# Nanobody substitutions against a DinB-like domain-containing protein

The target is a DinB-like domain-containing protein from Cytophagales.

Target sequence: MDIQTDLISPLMHYHYSLDRYSDEQFAAKPSEEAWSLGQMYEHLYVATTFFFMANVKRCLEKRKGQEGGEMNDSGRKVLQYNSFPPIKLKVPEALQGPEPVARSRAEYRPLWEVMVRQVEVLAQEVGTDPGLYKTPNPTFGWLNAEEWLRVCGMHTRHHLRQQQEREAWLGL

Starting nanobody (both chains are numbered sequentially): EVQLVESGGGLVQAGESLRLSCAASGSLEDFILIGWYRQPPGKQREGVAAISSDDITEYAESVKGRFAISKANAKNTVYLQMNSLRPEDTAVYYCKVRGENAGYWGQGTQVTVSS

All structures and effects on binding described here are computed, and none has been tested by experiment.

## L33M/S52T

Combining L33M in CDR1 with S52T in CDR2 gives a variant far inferior by the score to the starting design. Originally, binder Leu33 rests against Val46 and Phe50 on a target helix, and Ser52 also meets Phe50. The variant cannot be placed reliably, so its contacts are unknown. Methionine is longer than leucine and threonine adds a branch to serine, so either might disturb the fit around the ring.

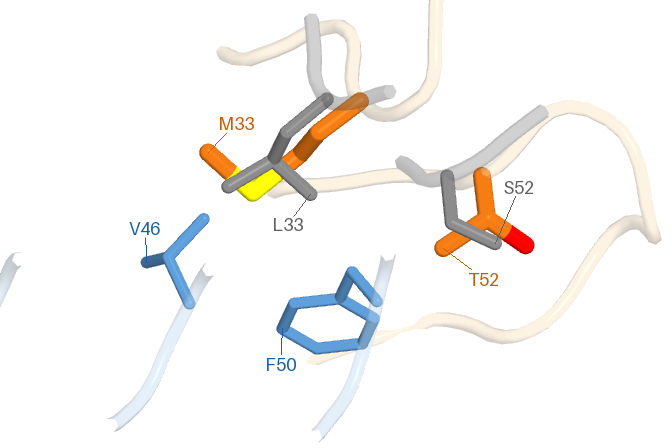
L33M/S52T beside target Val46 and Phe50, with old side chains in gray, new ones in orange and target residues in blue. Only one of the repeated predictions is pictured each time, with dashes for its possible hydrogen bonds; the discussion ignores those that don't recur across predictions.

## E58M/G103Q

E58M in CDR2, paired with G103Q in CDR3, also scores far below the start. Binder Glu58 does several jobs: it hydrogen-bonds to target Tyr45, lies against Tyr45 and Phe50, and forms a salt bridge with Arg103. Binder Gly103 only grazes target Leu95 and Glu99. No dependable binding mode emerges. Methionine could offer packing but lacks the carboxylate, a plausible cost, although replacing glycine might also strain CDR3.

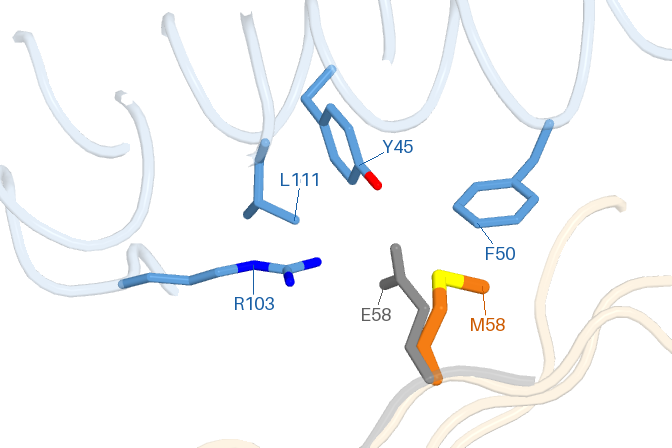
E58M, overlaid on the earlier pose, with target Tyr45, Phe50, Arg103 and Leu111.

## D54N/E58Y

The CDR2 pair D54N/E58Y is far inferior to the starting design. Binder Asp54 forms salt bridges with a basic cluster on the target: Arg58 in a helix, and Arg63 and Lys64 in a loop. Asparagine keeps its size without its charge, while tyrosine at 58 cannot form the salt bridge to target Arg103. Neutralizing both acids may explain why the modeled complex becomes uncertain.

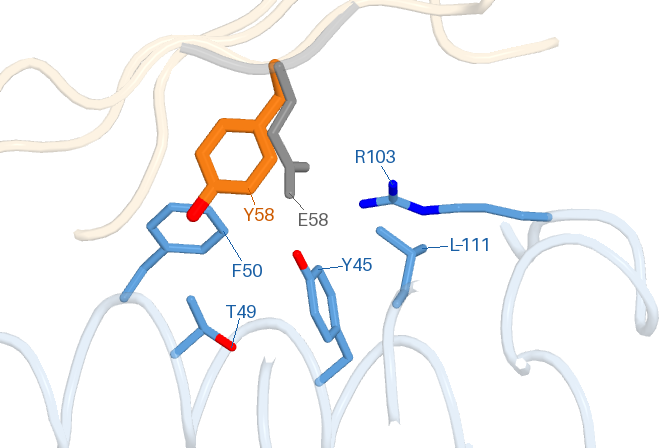
E58Y, overlaid on the earlier pose, with target Tyr45, Thr49, Phe50, Arg103 and Leu111.

## E100P/N101L

With E100P/N101L in CDR3, the variant is superior by the score and becomes the running best. Previously, binder Glu100 lies against target Phe51, and Asn101 just brushes His43. Pro100 keeps the Phe51 contact and adds Pro138 in a target loop, which Leu101 also reaches. Nonpolar side chains probably suit these rings better, and proline may stiffen CDR3, though the two contributions cannot be separated.

The pose shifts as well. In the binder, Lys96 loses its salt bridge to target Glu99, and framework Trp105 no longer packs against target Gln96. The predicted gain comes despite both losses.

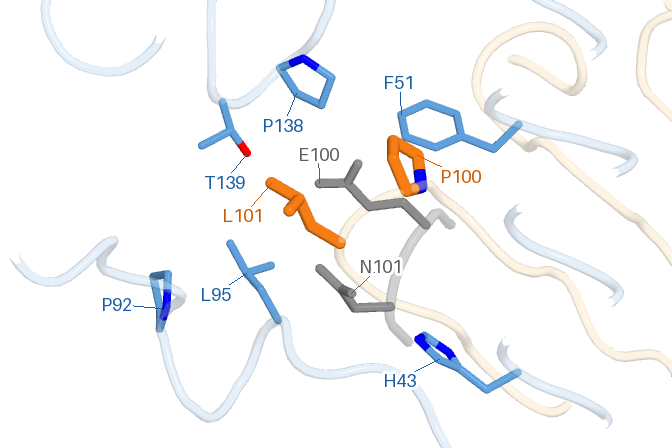
E100P/N101L with target His43, Phe51, Pro92, Leu95, Pro138 and Thr139.

## E58Y/R98Y

Against the new running best, E58Y/R98Y is far inferior. In CDR3, binder Arg98 hydrogen-bonds to target His43 and leans on Val46, while Glu58 still engages Tyr45, Phe50 and Arg103. The variant finds no credible placement. Two flexible, charged side chains become stiff rings, so either poor fit or lost polar pairing could be responsible.

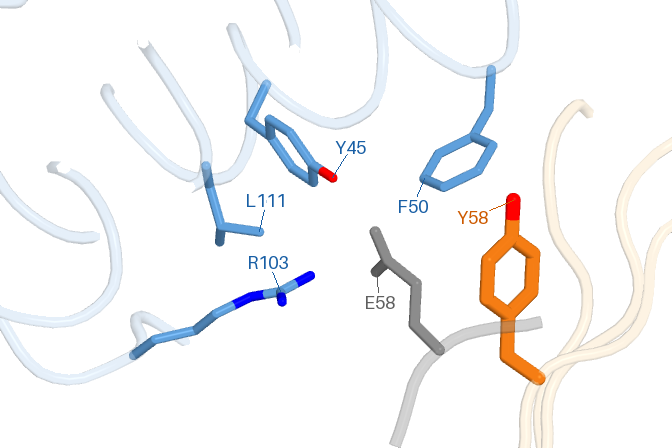
E58Y with target Tyr45, Phe50, Arg103 and Leu111.

## I56F/E58Y

The score drops steeply with I56F/E58Y in CDR2, and the position of the nanobody is again unresolved. Binder Ile56 and Glu58 both contact target Phe50 in the running best. Aromatic replacements could in principle stack with it, but two large rings may crowd the site. The missing carboxylate at 58 is an equally plausible explanation.

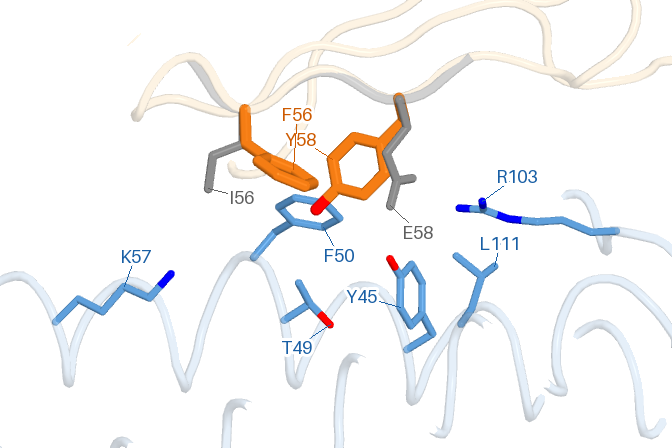
I56F/E58Y, overlaid on the earlier pose, with target Tyr45, Thr49, Phe50, Lys57, Arg103 and Leu111.

## S52F/K96R

S52F in CDR2 with K96R in CDR3 proves far inferior by the score. Binder Ser52 sits against target Phe50, and Lys96 against Pro98 in a target loop. The model offers no trustworthy arrangement for their replacements. Phenylalanine may be too large for a space that serine fills, although arginine, which keeps the charge of lysine with a broader tip, could also interfere.

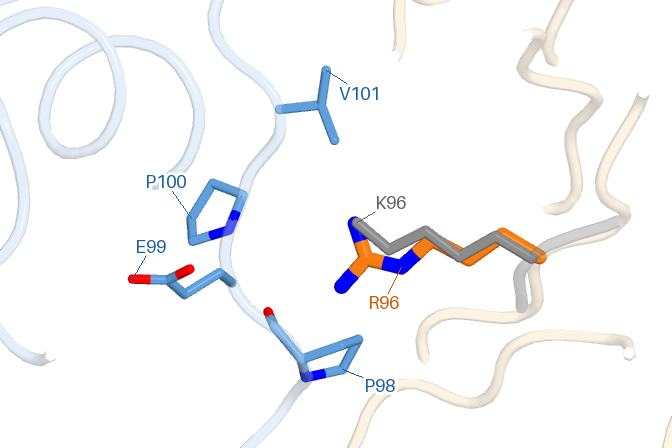
K96R, overlaid on the earlier pose, with target Pro98, Glu99, Pro100 and Val101.

## S52N/L101G

S52N/L101G ranks far beneath the running best. Binder Asn52 still meets target Phe50, but Gly101 makes no consistent contact where leucine reached Pro138. The pose moves, and binder Ser53 gains a hydrogen bond to target Lys64. Three further binder contacts disappear: Ile56 with Phe50, Arg98 with His43, and Pro100 with Phe51. Removing leucine may loosen CDR3, and the larger residue at 52 may displace CDR2.

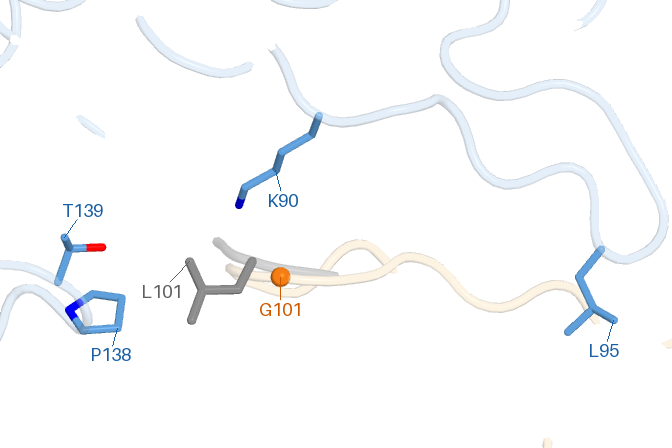
L101G with target Lys90, Leu95, Pro138 and Thr139.

## S53N/I56P

The CDR2 variant S53N/I56P is inferior by the score, though less severely. Binder Ser53 hydrogen-bonds to target Arg58 and, through a backbone bond, to Lys64. Asn53 still bonds to both, whereas Pro56 gives up the contact that isoleucine makes with Phe50. This points to position 56 as the likelier cost, through lost nonpolar packing or the backbone constraint of proline.

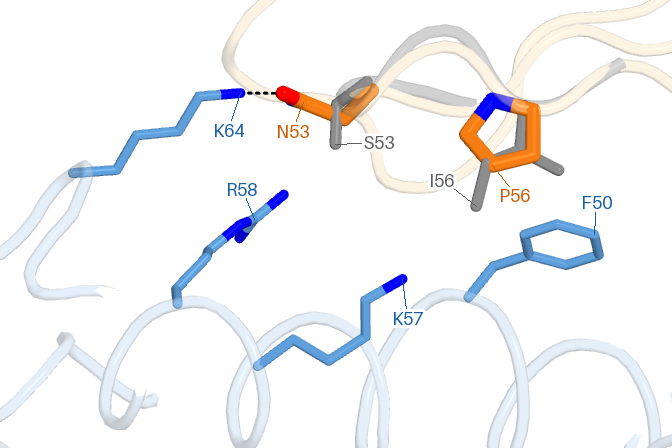
S53N/I56P with target Phe50, Lys57, Arg58 and Lys64.

## D54G/E58L

A large decline in score follows D54G/E58L, with no reliable model of the complex. Glycine leaves the target's basic cluster without its partner at binder position 54. Leucine at 58 could cover target Tyr45 and Phe50, but it can neither hydrogen-bond to Tyr45 nor pair with Arg103. Nonpolar contact seems a poor exchange for the two acids, whose separate importance remains unknown.

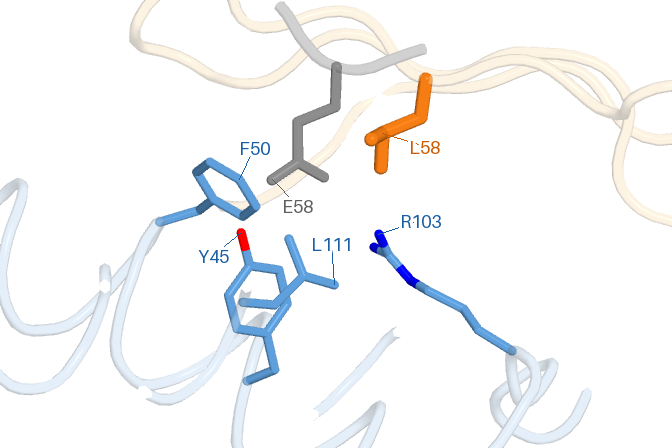
E58L with target Tyr45, Phe50, Arg103 and Leu111.

## D54H/A102V

D54H/A102V is far inferior to the running best. Histidine is bulkier than aspartate and offers no negative charge to target Arg58, Arg63 and Lys64. In CDR3, valine adds branching where binder Ala102 nestles against target Leu95. The placement is too uncertain to show whether lost charge or crowding matters more.

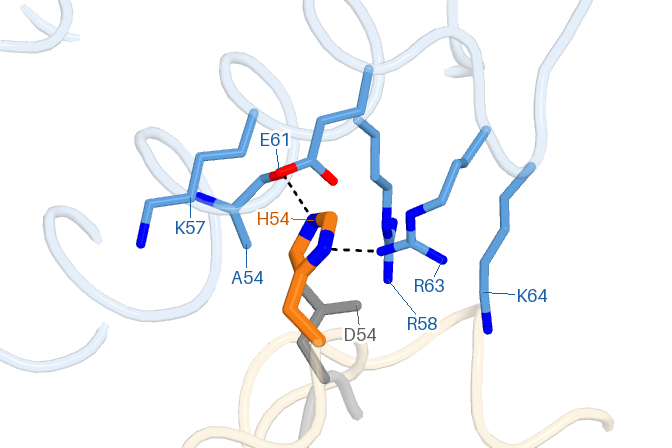
D54H with target Ala54, Lys57, Arg58, Glu61, Arg63 and Lys64.

## D54N/A102G

By the score, D54N/A102G likewise falls far short, and it yields no convincing complex. The binder loses the charge behind the salt bridges of Asp54 and the methyl group that Ala102 presents to target Leu95. Position 102 shrinks here and grows in the preceding variant, with the same result. Their shared loss of charge at 54 is the simplest interpretation.

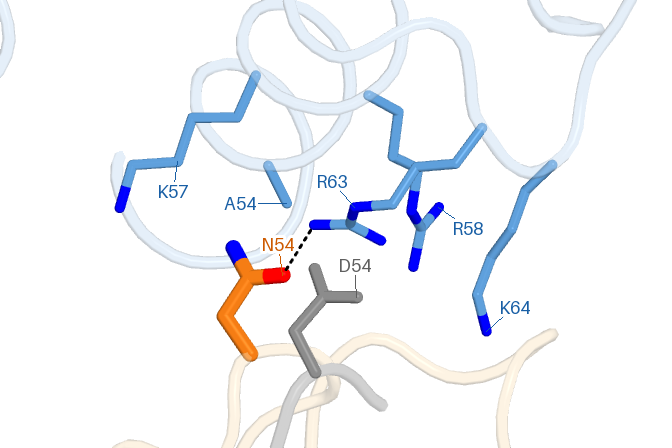
D54N with target Ala54, Lys57, Arg58, Arg63 and Lys64.

## S52G/A102N

S52G/A102N is about level with the running best, which is retained. Binder Gly52 only skims target Phe50, and Asn102 trades the Leu95 contact for a faint one with Pro98. Binder Ser53 loses its bonds to target Arg58 and Lys64, but now packs against Phe50 and hydrogen-bonds to its backbone. Asp54 loses its bridge to Arg58.

The new Ser53 contacts may offset these losses. The result suggests that position 52 can shrink and that alanine at 102 is dispensable, strengthening the suspicion that charge at 54 matters in the two preceding variants.

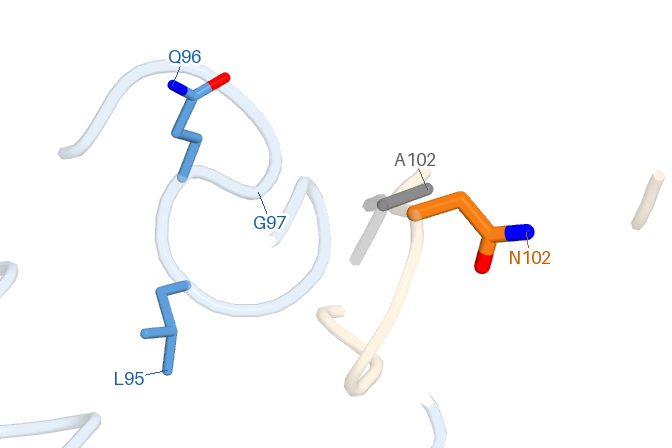
A102N with target Leu95, Gln96 and Gly97.

## D54E/Y104D

D54E/Y104D comes out inferior by the score. Binder Glu54 preserves the salt bridges to target Arg58, Arg63 and Lys64. In CDR3, Tyr104 lightly touches target Leu95 and Pro98, while Asp104 has no persistent partner. Binder Ser53 also loses its backbone bond to Lys64, and Pro100 leaves Phe51 and Pro138.

Keeping an acid at 54 may be why the decline is milder than with neutral replacements. The remaining cost could come from the extra length of glutamate or from an aspartate unsettling CDR3.

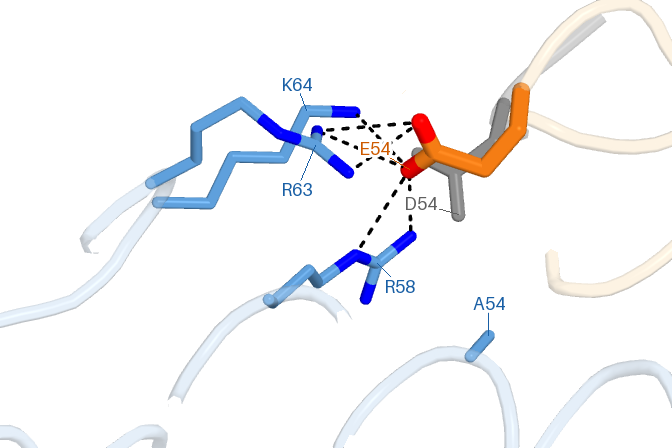
D54E with target Ala54, Arg58, Arg63 and Lys64.

## E58Y/L101D

Pairing E58Y with L101D leaves the design far inferior, and its binding mode is undetermined. Binder position 58 again cannot form a salt bridge with target Arg103, while position 101 carries a charge where leucine meets the nonpolar ring of Pro138. Either could be costly. Tyr58 accompanies a steep decline with four different partner substitutions, which implicates it without isolating it.

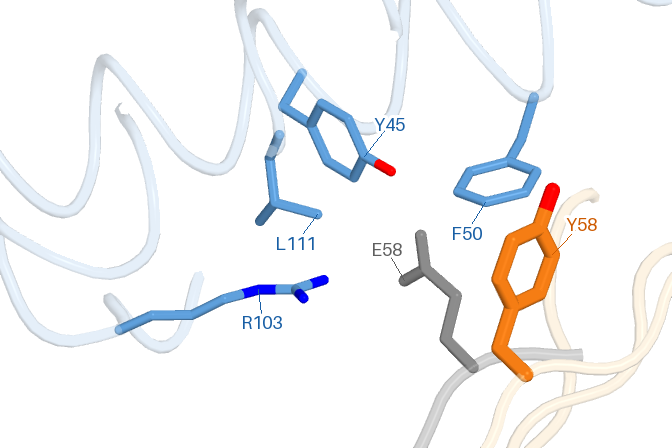
E58Y with target Tyr45, Phe50, Arg103 and Leu111.

## S53N/G99F

S53N with the CDR3 substitution G99F is superior by the score and becomes the running best. Binder Asn53 keeps the backbone hydrogen bond to target Lys64 and adds a second bond to that residue, giving up the one serine makes to Arg58. Neither Gly99 nor Phe99 holds a steady target contact, but Ile32 in CDR1 gains one with target Phe50.

Phe99 might act indirectly by shaping the binder's loops, although the contacts do not establish this. Since S53N also occurs in an inferior variant, the gain belongs to the pair.

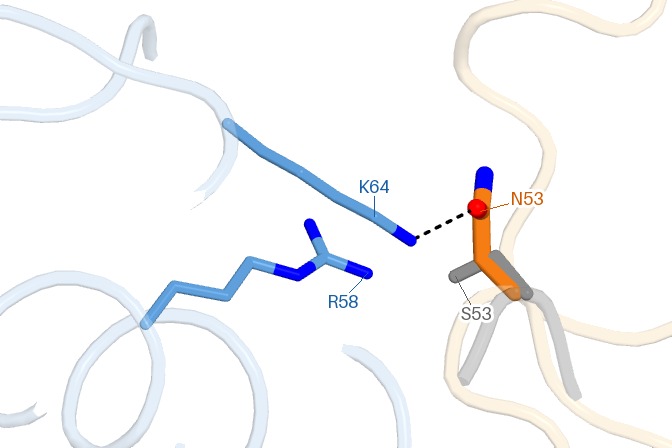
S53N with target Arg58 and Lys64.

## The resulting design

The best design overall carries S53N/G99F/E100P/N101L. It is far superior to the start by the score, and its interface is predicted with confidence.

Final sequence: EVQLVESGGGLVQAGESLRLSCAASGSLEDFILIGWYRQPPGKQREGVAAISNDDITEYAESVKGRFAISKANAKNTVYLQMNSLRPEDTAVYYCKVRFPLAGYWGQGTQVTVSS

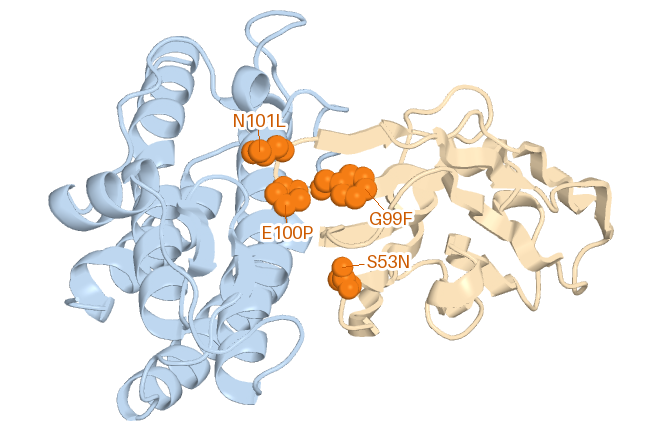
The final complex, with the target in pale blue, the binder in pale orange and side chains that differ from the start as orange spheres.

## What this target wants from a binder

The predictions favor close nonpolar packing around target Val46, Phe50 and Phe51, supplied by binder Ile32, Leu33 and Ile56, with a small residue at 52. Pro100 and Leu101 extend that surface to target Pro138. The target loop from Leu95 to Val101 is met by binder Lys96 and Arg98, along with framework Tyr37 and Trp105.

They also favor two acids in CDR2. Binder Asp54 faces target Arg58, Arg63 and Lys64, while Glu58 pairs with Arg103 and hydrogen-bonds to Tyr45. A hydrogen-bonding residue at binder position 53 suits the basic cluster, and the best design combines asparagine there with Phe99.

The clearest thing to avoid is removing the charge at binder position 54 or 58, which always accompanies a large predicted loss. Enlarging residue 52, placing proline at 56, and putting glycine or aspartate at 101 also look unfavorable. Because every substitution is made as part of a pair, these preferences remain inferences from the modeled variants.